Mutating a nanobody against the ATP synthase epsilon subunit

The target was the epsilon subunit of F1 ATP synthase from Chloroflexota: MMADLPERMVLEVVTPEGVVLREKARELLVEASDGWIGILPGHAPLIARLKGGVLEYEGDDGRRHVTIGEGTLKVRPEKVTVLTRTAILR

The binder was a nanobody, which started as: QVQLQESGGGLVQAGGSLRLSCTASGRTSRIFGMGWFRQAPGKEREFVATVILGGGRTDYADSVKGRFTISRDNAKNTVYLQMNSLKPEDTAVYYCAAVEFGGRVSSESSYYWGQGTQVTVSS

Computed backbone of the complex, before any changes:
Amino acid sequence: MMADLPERMVLEVVTPEGVVLREKARELLVEASDGWIGILPGHAPLIARLKGGVLEYEGDDGRRHVTIGEGTLKVRPEKVTVLTRTAILR
Amino acid sequence: QVQLQESGGGLVQAGGSLRLSCTASGRTSRIFGMGWFRQAPGKEREFVATVILGGGRTDYADSVKGRFTISRDNAKNTVYLQMNSLKPEDTAVYYCAAVEFGGRVSSESSYYWGQGTQVTVSS
Repeated sequence: MMADLPERMVLEVVTPEGVVLREKARELLVEASDGWIGILPGHAPLIARLKGGVLEYEGDDGRRHVTIGEGTLKVRPEKVTVLTRTAILR
Repeated sequence: QVQLQESGGGLVQAGGSLRLSCTASGRTSRIFGMGWFRQAPGKEREFVATVILGGGRTDYADSVKGRFTISRDNAKNTVYLQMNSLKPEDTAVYYCAAVEFGGRVSSESSYYWGQGTQVTVSS
């Protein structure tokens, strides 16, 4: 079963300005309203509220982080979408 | 299938210090956070401190902030709790906890737990 899970998921960060980040990620850590959530590729559907904070992910070029505002985290097995008012890429 | 082993508990006078350790074994690549909870006699278990293993970000209960420091050594799958300026009200069994990917830090029902280590602070 574990051998059938995708190795990467698509991470998109979307603001009113559009898609500001689209990356392949091997893991995602995000600071949701009730605490940190860890997401791996293949995660079951999940929706969580974001209060503003940090999103960290492991991509092909290493570990990166994004400061995000309030919004919504929307998880699908192969894609994660962060809908947020603001995003600051670091 | 993660096992947690605490160490470092004991008896200490008020104002003193102790350092707790917790080493994870088993499928440790599935863990994204580790932390400490404590339970005093007759009370509910309470959050003490947590660290997110990927980025190293920490959080503390208000009652210990400024006195306790959580840190990690990812190469050893170990987290530490440095407890300074200990007070009698810090007396409790301290439990190491770990949260795996797919879980939430706020959802204690999905944690792996250690067996606990006793900390006693005498006046």

The site lay mostly on strands of the target. It combined a largely nonpolar surface (Leu29, Trp36, Ile37, Gly38, Ile39, Leu40) with the acidic residues Glu27, Asp34 and Glu56. The binder reached it with all three of its variable loops, CDR1, CDR2 and CDR3. Numbering is sequential along each chain and follows no antibody scheme.

All structures and outcomes here were computed, and none was measured. Each mutant was built on the best design so far, called the reference, and compared with it. Mutations always refer to the binder.

The first mutant combined Arg30→Ile and Phe101→Trp, and its predicted affinity declined from that of the starting design. Arg30 in CDR1 had only grazed target Leu40, whereas Phe101 in CDR3 had lain against target Glu27, Leu29, Gly38, Ile39 and Leu40. The larger indole may have fitted that surface poorly. The mutant could not be placed reliably on the target, so its new contacts were unknown.

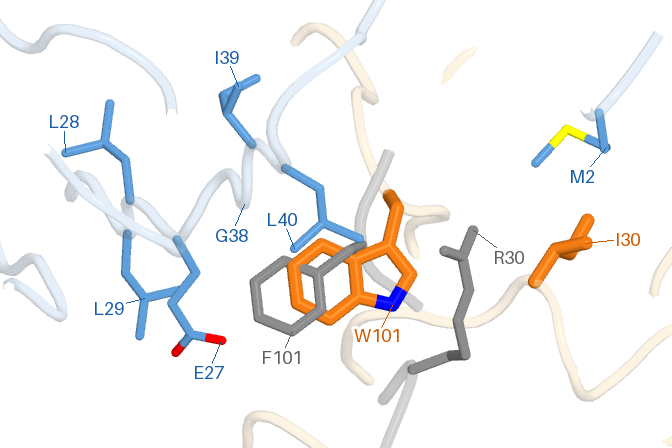
Phe101→Trp and Arg30→Ile near target Glu27, Leu29 and Leu40, with old side chains in gray, new ones in orange and target residues in blue. Throughout, dashed lines are the polar contacts of just the one model drawn; the text goes by what most predictions agree on, which may be fewer bonds.

With Ile52→Val and Ser106→Tyr, modelled binding was weaker than the reference's. Ile52 in CDR2 had rested on target Leu29 and Trp36, and Ser106 in CDR3 had hydrogen-bonded to both the side chain and backbone of target Asp34. No dependable pose emerged, but valine offers less nonpolar surface, and tyrosine would hold its hydroxyl much farther out.

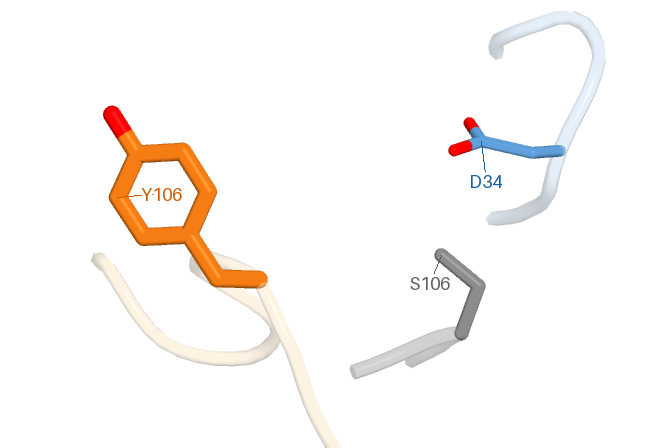
Ser106→Tyr beside target Asp34, overlaid on the earlier design's pose.

Arg27→Gln with Gly103→Met was likely a setback. Arg27 in CDR1 had made no lasting contact, and Gly103 in CDR3 had only brushed target Trp36, Ile37 and Gly38. The mutant's placement was uncertain, and these faint contacts did not explain the loss.

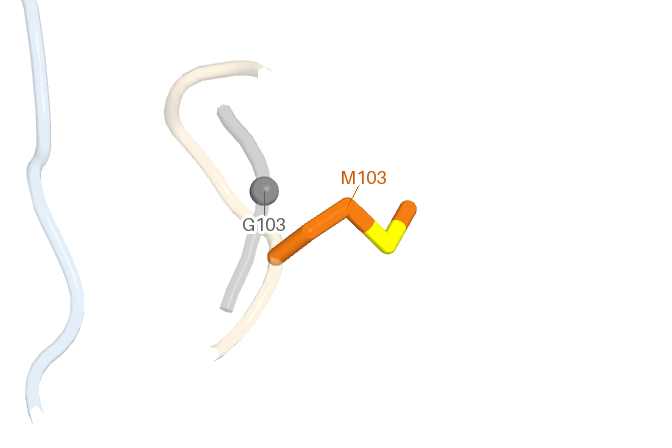
Gly103→Met, with no target residue close enough to draw.

Carrying Arg104→Ile and Ser106→Val, the binder was predicted to underperform the reference. Arg104 in CDR3 had formed a salt bridge with target Asp34 and leaned on target Ile37. The pose was unresolved, but neither new side chain can hydrogen-bond to a carboxylate, so Asp34 probably lost its partners.

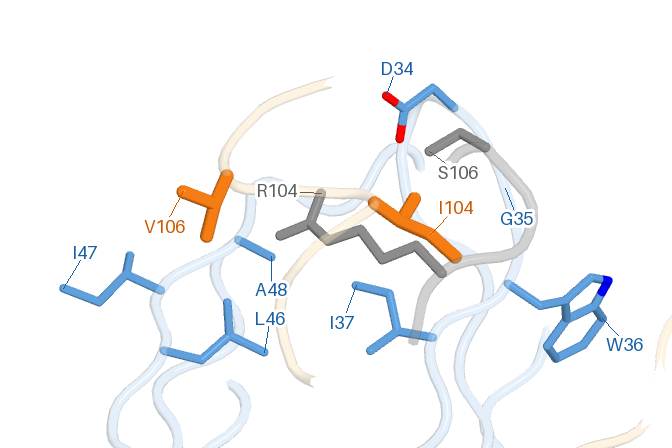
Arg104→Ile and Ser106→Val near target Asp34 and Ile37.

Given Gly54→Phe and Ser106→Leu, the mutant was expected to fall short of the reference. Gly54 in CDR2 had sat at the fringe of target Leu29, Glu56 and Arg63. A ring might crowd that spot, while leucine lacks the hydroxyl that had engaged target Asp34. No trustworthy structure was available to check either idea.

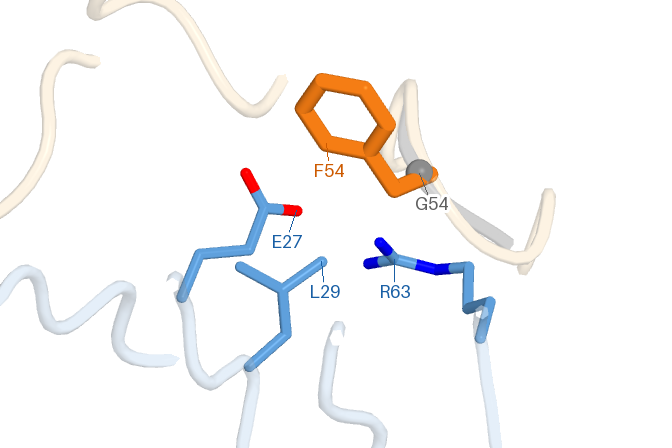
Gly54→Phe near target Glu27, Leu29 and Arg63, overlaid on the earlier design's pose.

For Gly54→Asn with Phe101→Leu, the affinity prediction was a decline, without a settled pose. Leucine keeps the nonpolar character of position 101 but lacks the flat ring that had spread from target Glu27 to Leu40. Losing the backbone freedom of Gly54 could also have mattered.

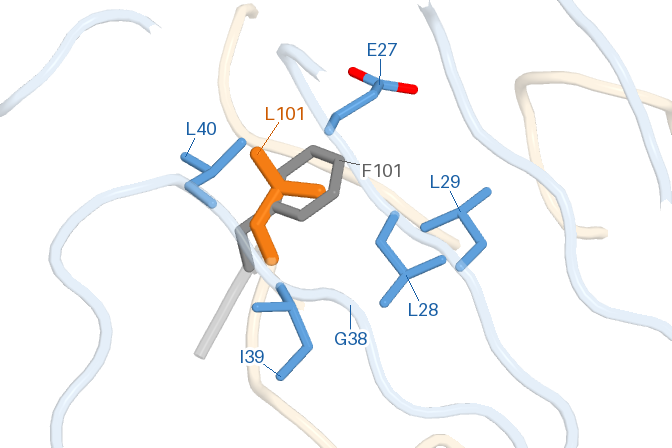
Phe101→Leu near target Glu27, Leu29 and Leu40, overlaid on the earlier design's pose.

The Arg27→Trp and Ser106→Lys mutant had weaker computed binding and no clear placement. Arg27 had no steady contact to lose. Lysine might seem a natural partner for target Asp34, but its long chain probably could not reproduce serine's close hydrogen bonds.

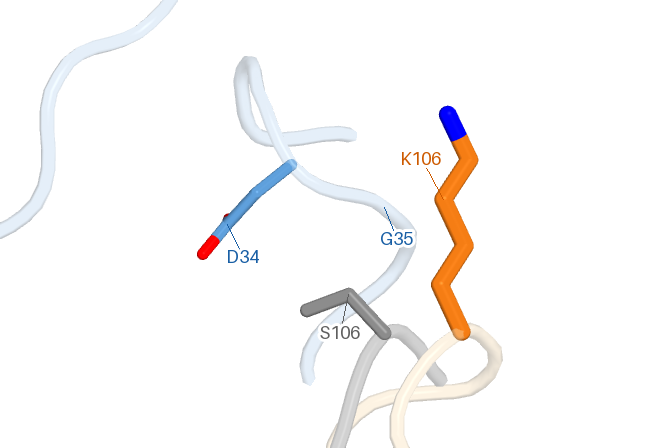
Ser106→Lys near target Asp34 and Gly35.

Arg30→Val with Arg104→Leu was likely a step backward. Arg30 had been marginal, but leucine at 104 removed the charge that paired with target Asp34. Although the pose was unreliable, this result and the earlier isoleucine suggested that nonpolar bulk near target Ile37 could not replace the salt bridge.

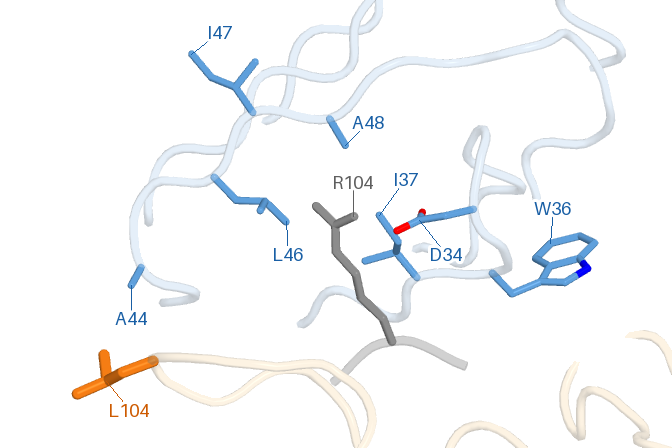
Arg104→Leu near target Asp34 and Ile37, overlaid on the earlier design's pose.

With Arg57→Asn and Ser106→Val included, the binder was predicted to trail the reference. Arg57 in CDR2 had lain along target Trp36 and Val54 and formed a salt bridge with target Glu56. Short, neutral asparagine is suited to neither job. Valine also removed the Ser106 hydroxyl, and the poorly defined complex could not separate the effects.

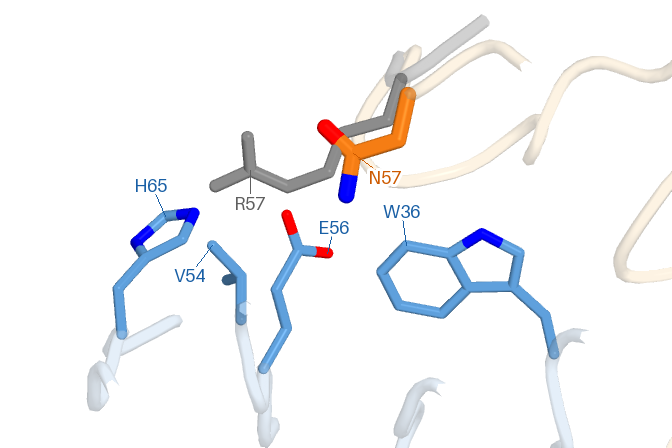
Arg57→Asn near target Trp36, Val54 and Glu56.

Given Gly54→Asp and Val105→Trp, binding was expected to fall below the reference's. Val105 in CDR3 had touched target Trp36 and shared a backbone hydrogen bond with it. No firm pose was found, but tryptophan may have been too bulky there, and aspartate brought negative charge near target Glu56.

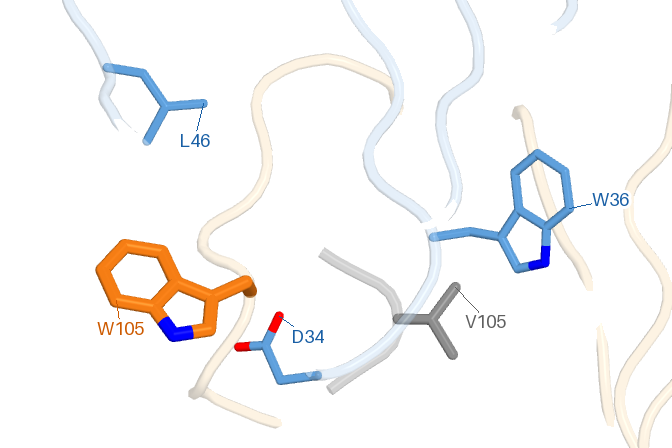
Val105→Trp near target Asp34, Trp36 and Leu46, overlaid on the earlier design's pose.

For Phe32→Asp with Ser106→Asp, predicted affinity dropped and the placement was doubtful. Phe32 in CDR1 had covered target Leu29, Trp36, Ile37 and Gly38. One carboxylate would be costly to bury on that nonpolar surface, and the other would probably repel target Asp34.

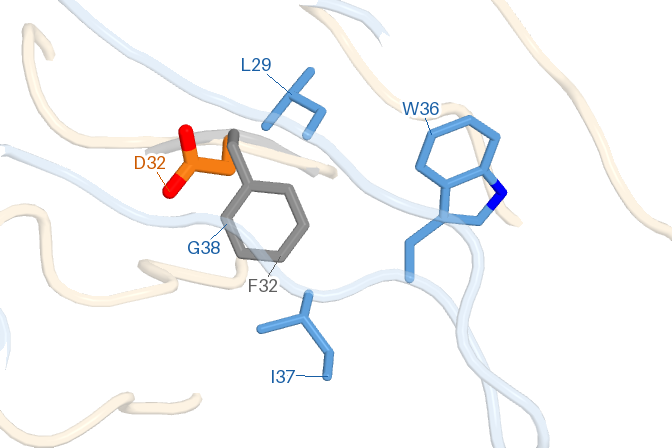
Phe32→Asp near target Leu29, Trp36, Ile37 and Gly38, overlaid on the earlier design's pose.

The Arg30→Glu and Ser106→Tyr mutant bound more weakly in the model, again without a reliable pose. Charge reversal at 30 affected a residue that had only skimmed target Leu40. Tyrosine at 106 had now appeared in two weaker mutants, consistent with a need for something small beside target Asp34.

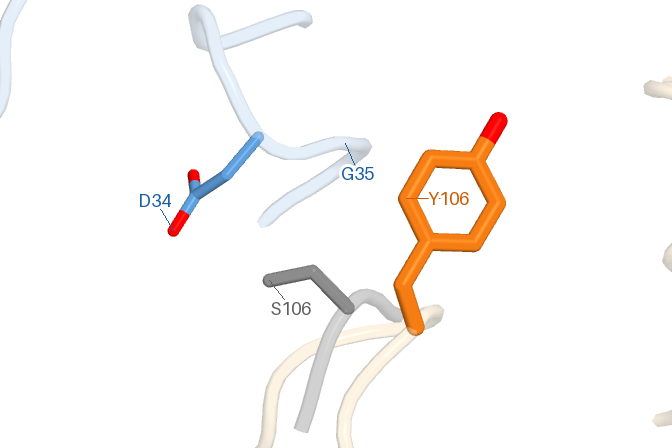
Ser106→Tyr near target Asp34 and Gly35.

Gly54→Phe with Ser106→Asn was likely a loss. Asparagine can donate hydrogen bonds, but perhaps not in the geometry that serine had offered target Asp34. The ring at 54, near target Arg63, was an equally possible cause, and the uncertain pose left the question open.

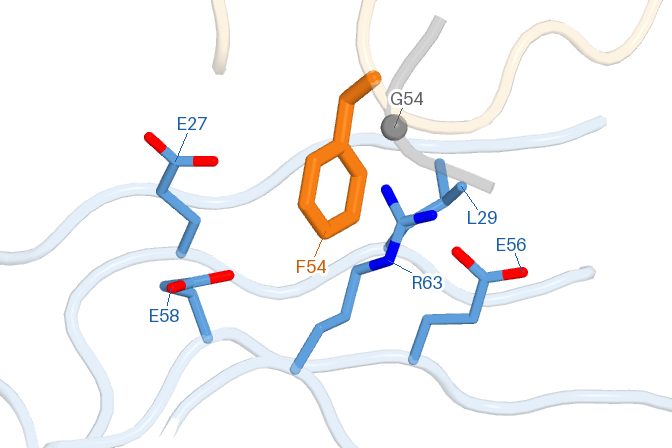
Gly54→Phe near target Leu29, Glu56 and Arg63.

With Arg30→Leu, Gly54→Thr and Gly102→Leu, the binder was predicted to do worse than the reference. Arg30 and Gly54 had been peripheral, but Gly102 in CDR3 had made a backbone hydrogen bond with target Gly38. Such a close approach may leave no room for a side chain, though no credible pose confirmed this.

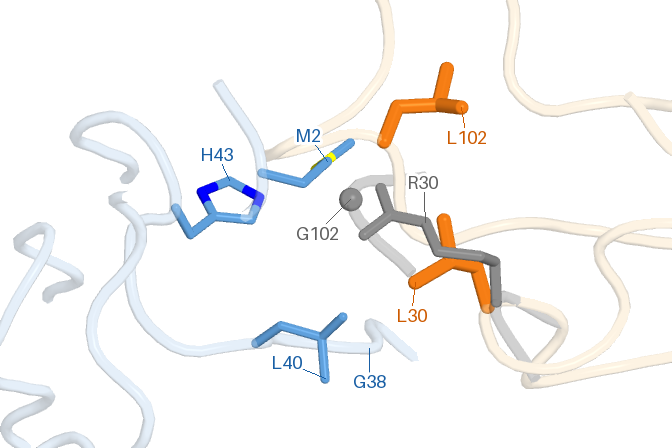
Gly102→Leu and Arg30→Leu near target Gly38, Leu40 and His43, overlaid on the earlier design's pose.

Given Phe101→Tyr, Val105→Leu and Ser107→Pro, the mutant was expected to surpass the reference by a wide margin. Tyr101 kept the ring against target Glu27, Gly38, Ile39 and Leu40, lost the contact with Leu29, and gained a hydrogen bond to Glu27. Leu105 retained the backbone bond to target Trp36, with less side-chain contact. Position 107 made no steady contact before or after, though proline may have stiffened CDR3. The new hydrogen bond was a plausible source of the gain, but no mutant isolated it. All three mutations entered the new reference.

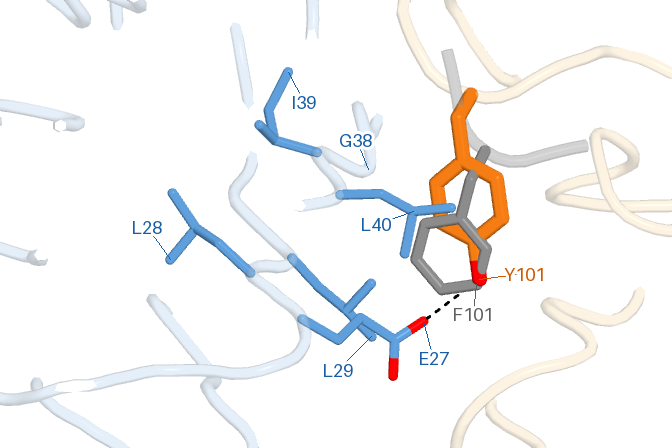
Phe101→Tyr near target Glu27, Gly38, Ile39 and Leu40.

For Tyr101→Leu with Gly102→Ser, predicted affinity fell steeply and the pose became uncertain. Leucine gave up both the ring and the hydroxyl that had reached target Glu27. Even a small serine may have disturbed the backbone pairing with target Gly38.

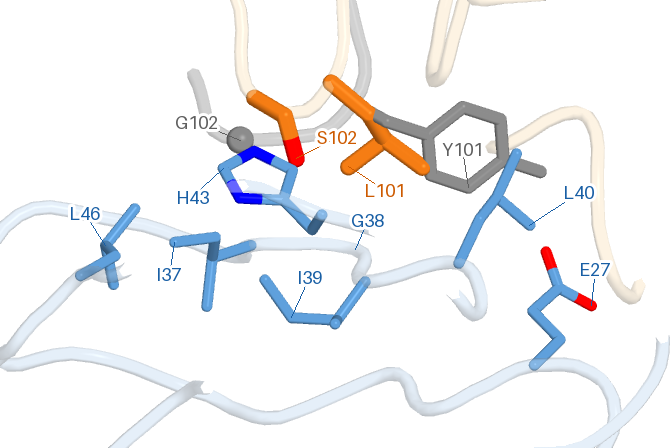
Tyr101→Leu and Gly102→Ser near target Glu27, Gly38 and Leu40, overlaid on the earlier design's pose.

The Gly103→Arg and Glu108→Asn mutant had stronger computed binding than the reference. Arg103 only brushed target Trp36 and Ile37, without glycine's faint contact with Gly38, and position 108 in CDR3 stayed clear of the target. The contacts did not explain the gain, although the added net positive charge might suit an acidic site. Both mutations were carried forward.

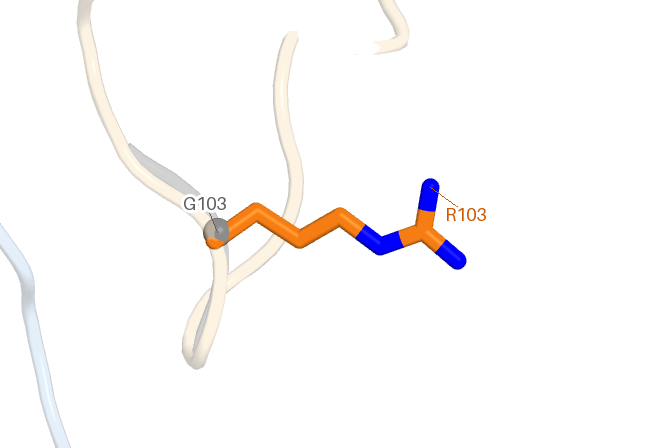
Gly103→Arg, with no target residue close enough to draw.

Phe32→Leu, Gly55→Ile and Gly102→Thr together were likely a severe setback. Gly55 in CDR2 had by then only grazed target Arg63. Leucine removed the ring from target Leu29 and Trp36, and threonine put a branched side chain where the backbone met target Gly38. With no convincing pose, the loss could not be assigned to one change.

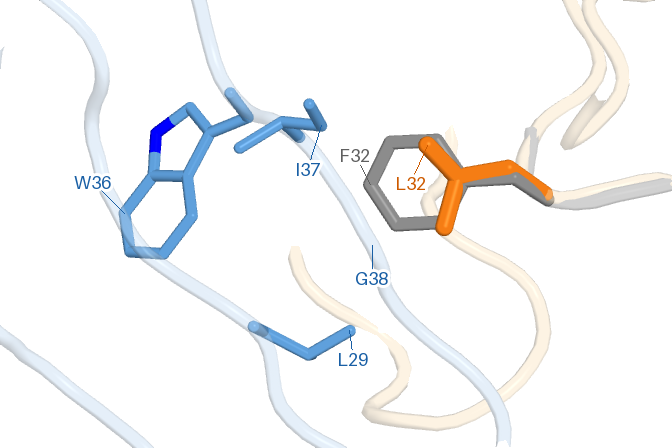
Phe32→Leu near target Leu29, Trp36, Ile37 and Gly38, overlaid on the earlier design's pose.

With Ser29→Phe and Ile52→Leu, the binder was predicted to outbind the reference. Phe29 in CDR1 touched target Leu40 only lightly, as serine had, and Leu52 rested on target Leu29 and Trp36, as isoleucine had. Leucine's different branching may have fitted better, but the unchanged partners left the gain unexplained. Both mutations were kept.

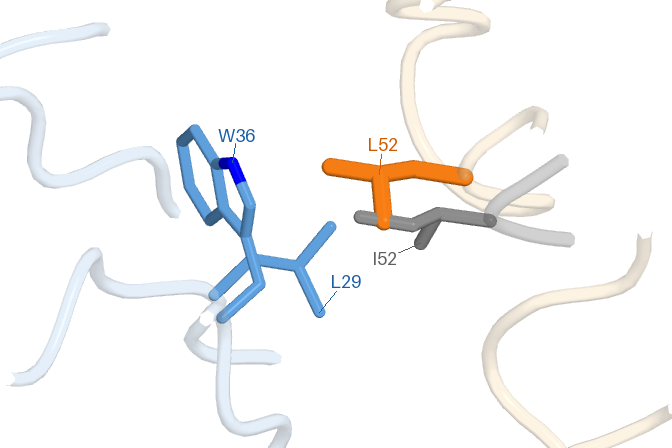
Ile52→Leu beside target Leu29 and Trp36.

That mutant was the best overall, with a confidently modelled interface and predicted binding far stronger than at the start. It carried Ser29→Phe, Ile52→Leu, Phe101→Tyr, Gly103→Arg, Val105→Leu, Ser107→Pro and Glu108→Asn.

Its sequence was: QVQLQESGGGLVQAGGSLRLSCTASGRTFRIFGMGWFRQAPGKEREFVATVLLGGGRTDYADSVKGRFTISRDNAKNTVYLQMNSLKPEDTAVYYCAAVEYGRRLSPNSSYYWGQGTQVTVSS

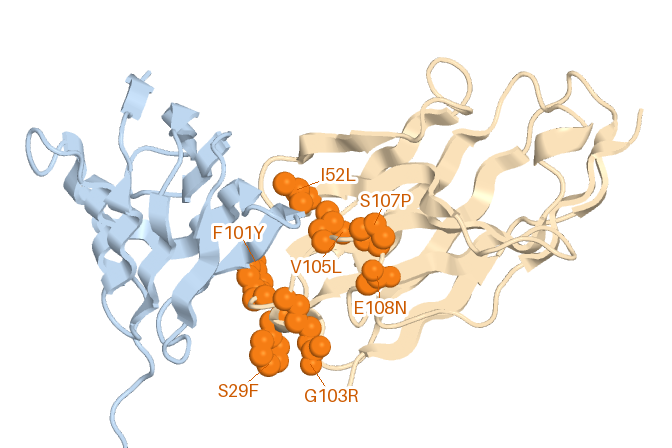
The final complex, with the target in pale blue, the binder in pale orange and side chains that differ from the start as orange spheres.

For this target, the predictions favored covering Leu29 and Trp36 with an aromatic ring at binder position 32 and a leucine-sized aliphatic group at 52. They favored tyrosine at 101, lying across the target's Gly38 to Leu40 stretch and hydrogen-bonding to Glu27. Binder Arg57 and Arg104 supplied salt bridges to target Glu56 and Asp34. Backbone hydrogen bonds joined binder Gly102 to target Gly38, Leu105 to Trp36, and Gly54 to Arg63.

The predictions disfavored side chains at binder positions 54 and 102, loss of the ring at 32 or 101, tryptophan at 101 or 105, and removal of either salt-bridging arginine. Every mutant that replaced Ser106 also ranked lower, although that serine was not among the final model's main contacts. Because mutations always came in groups, these preferences remain inferences about the individual positions.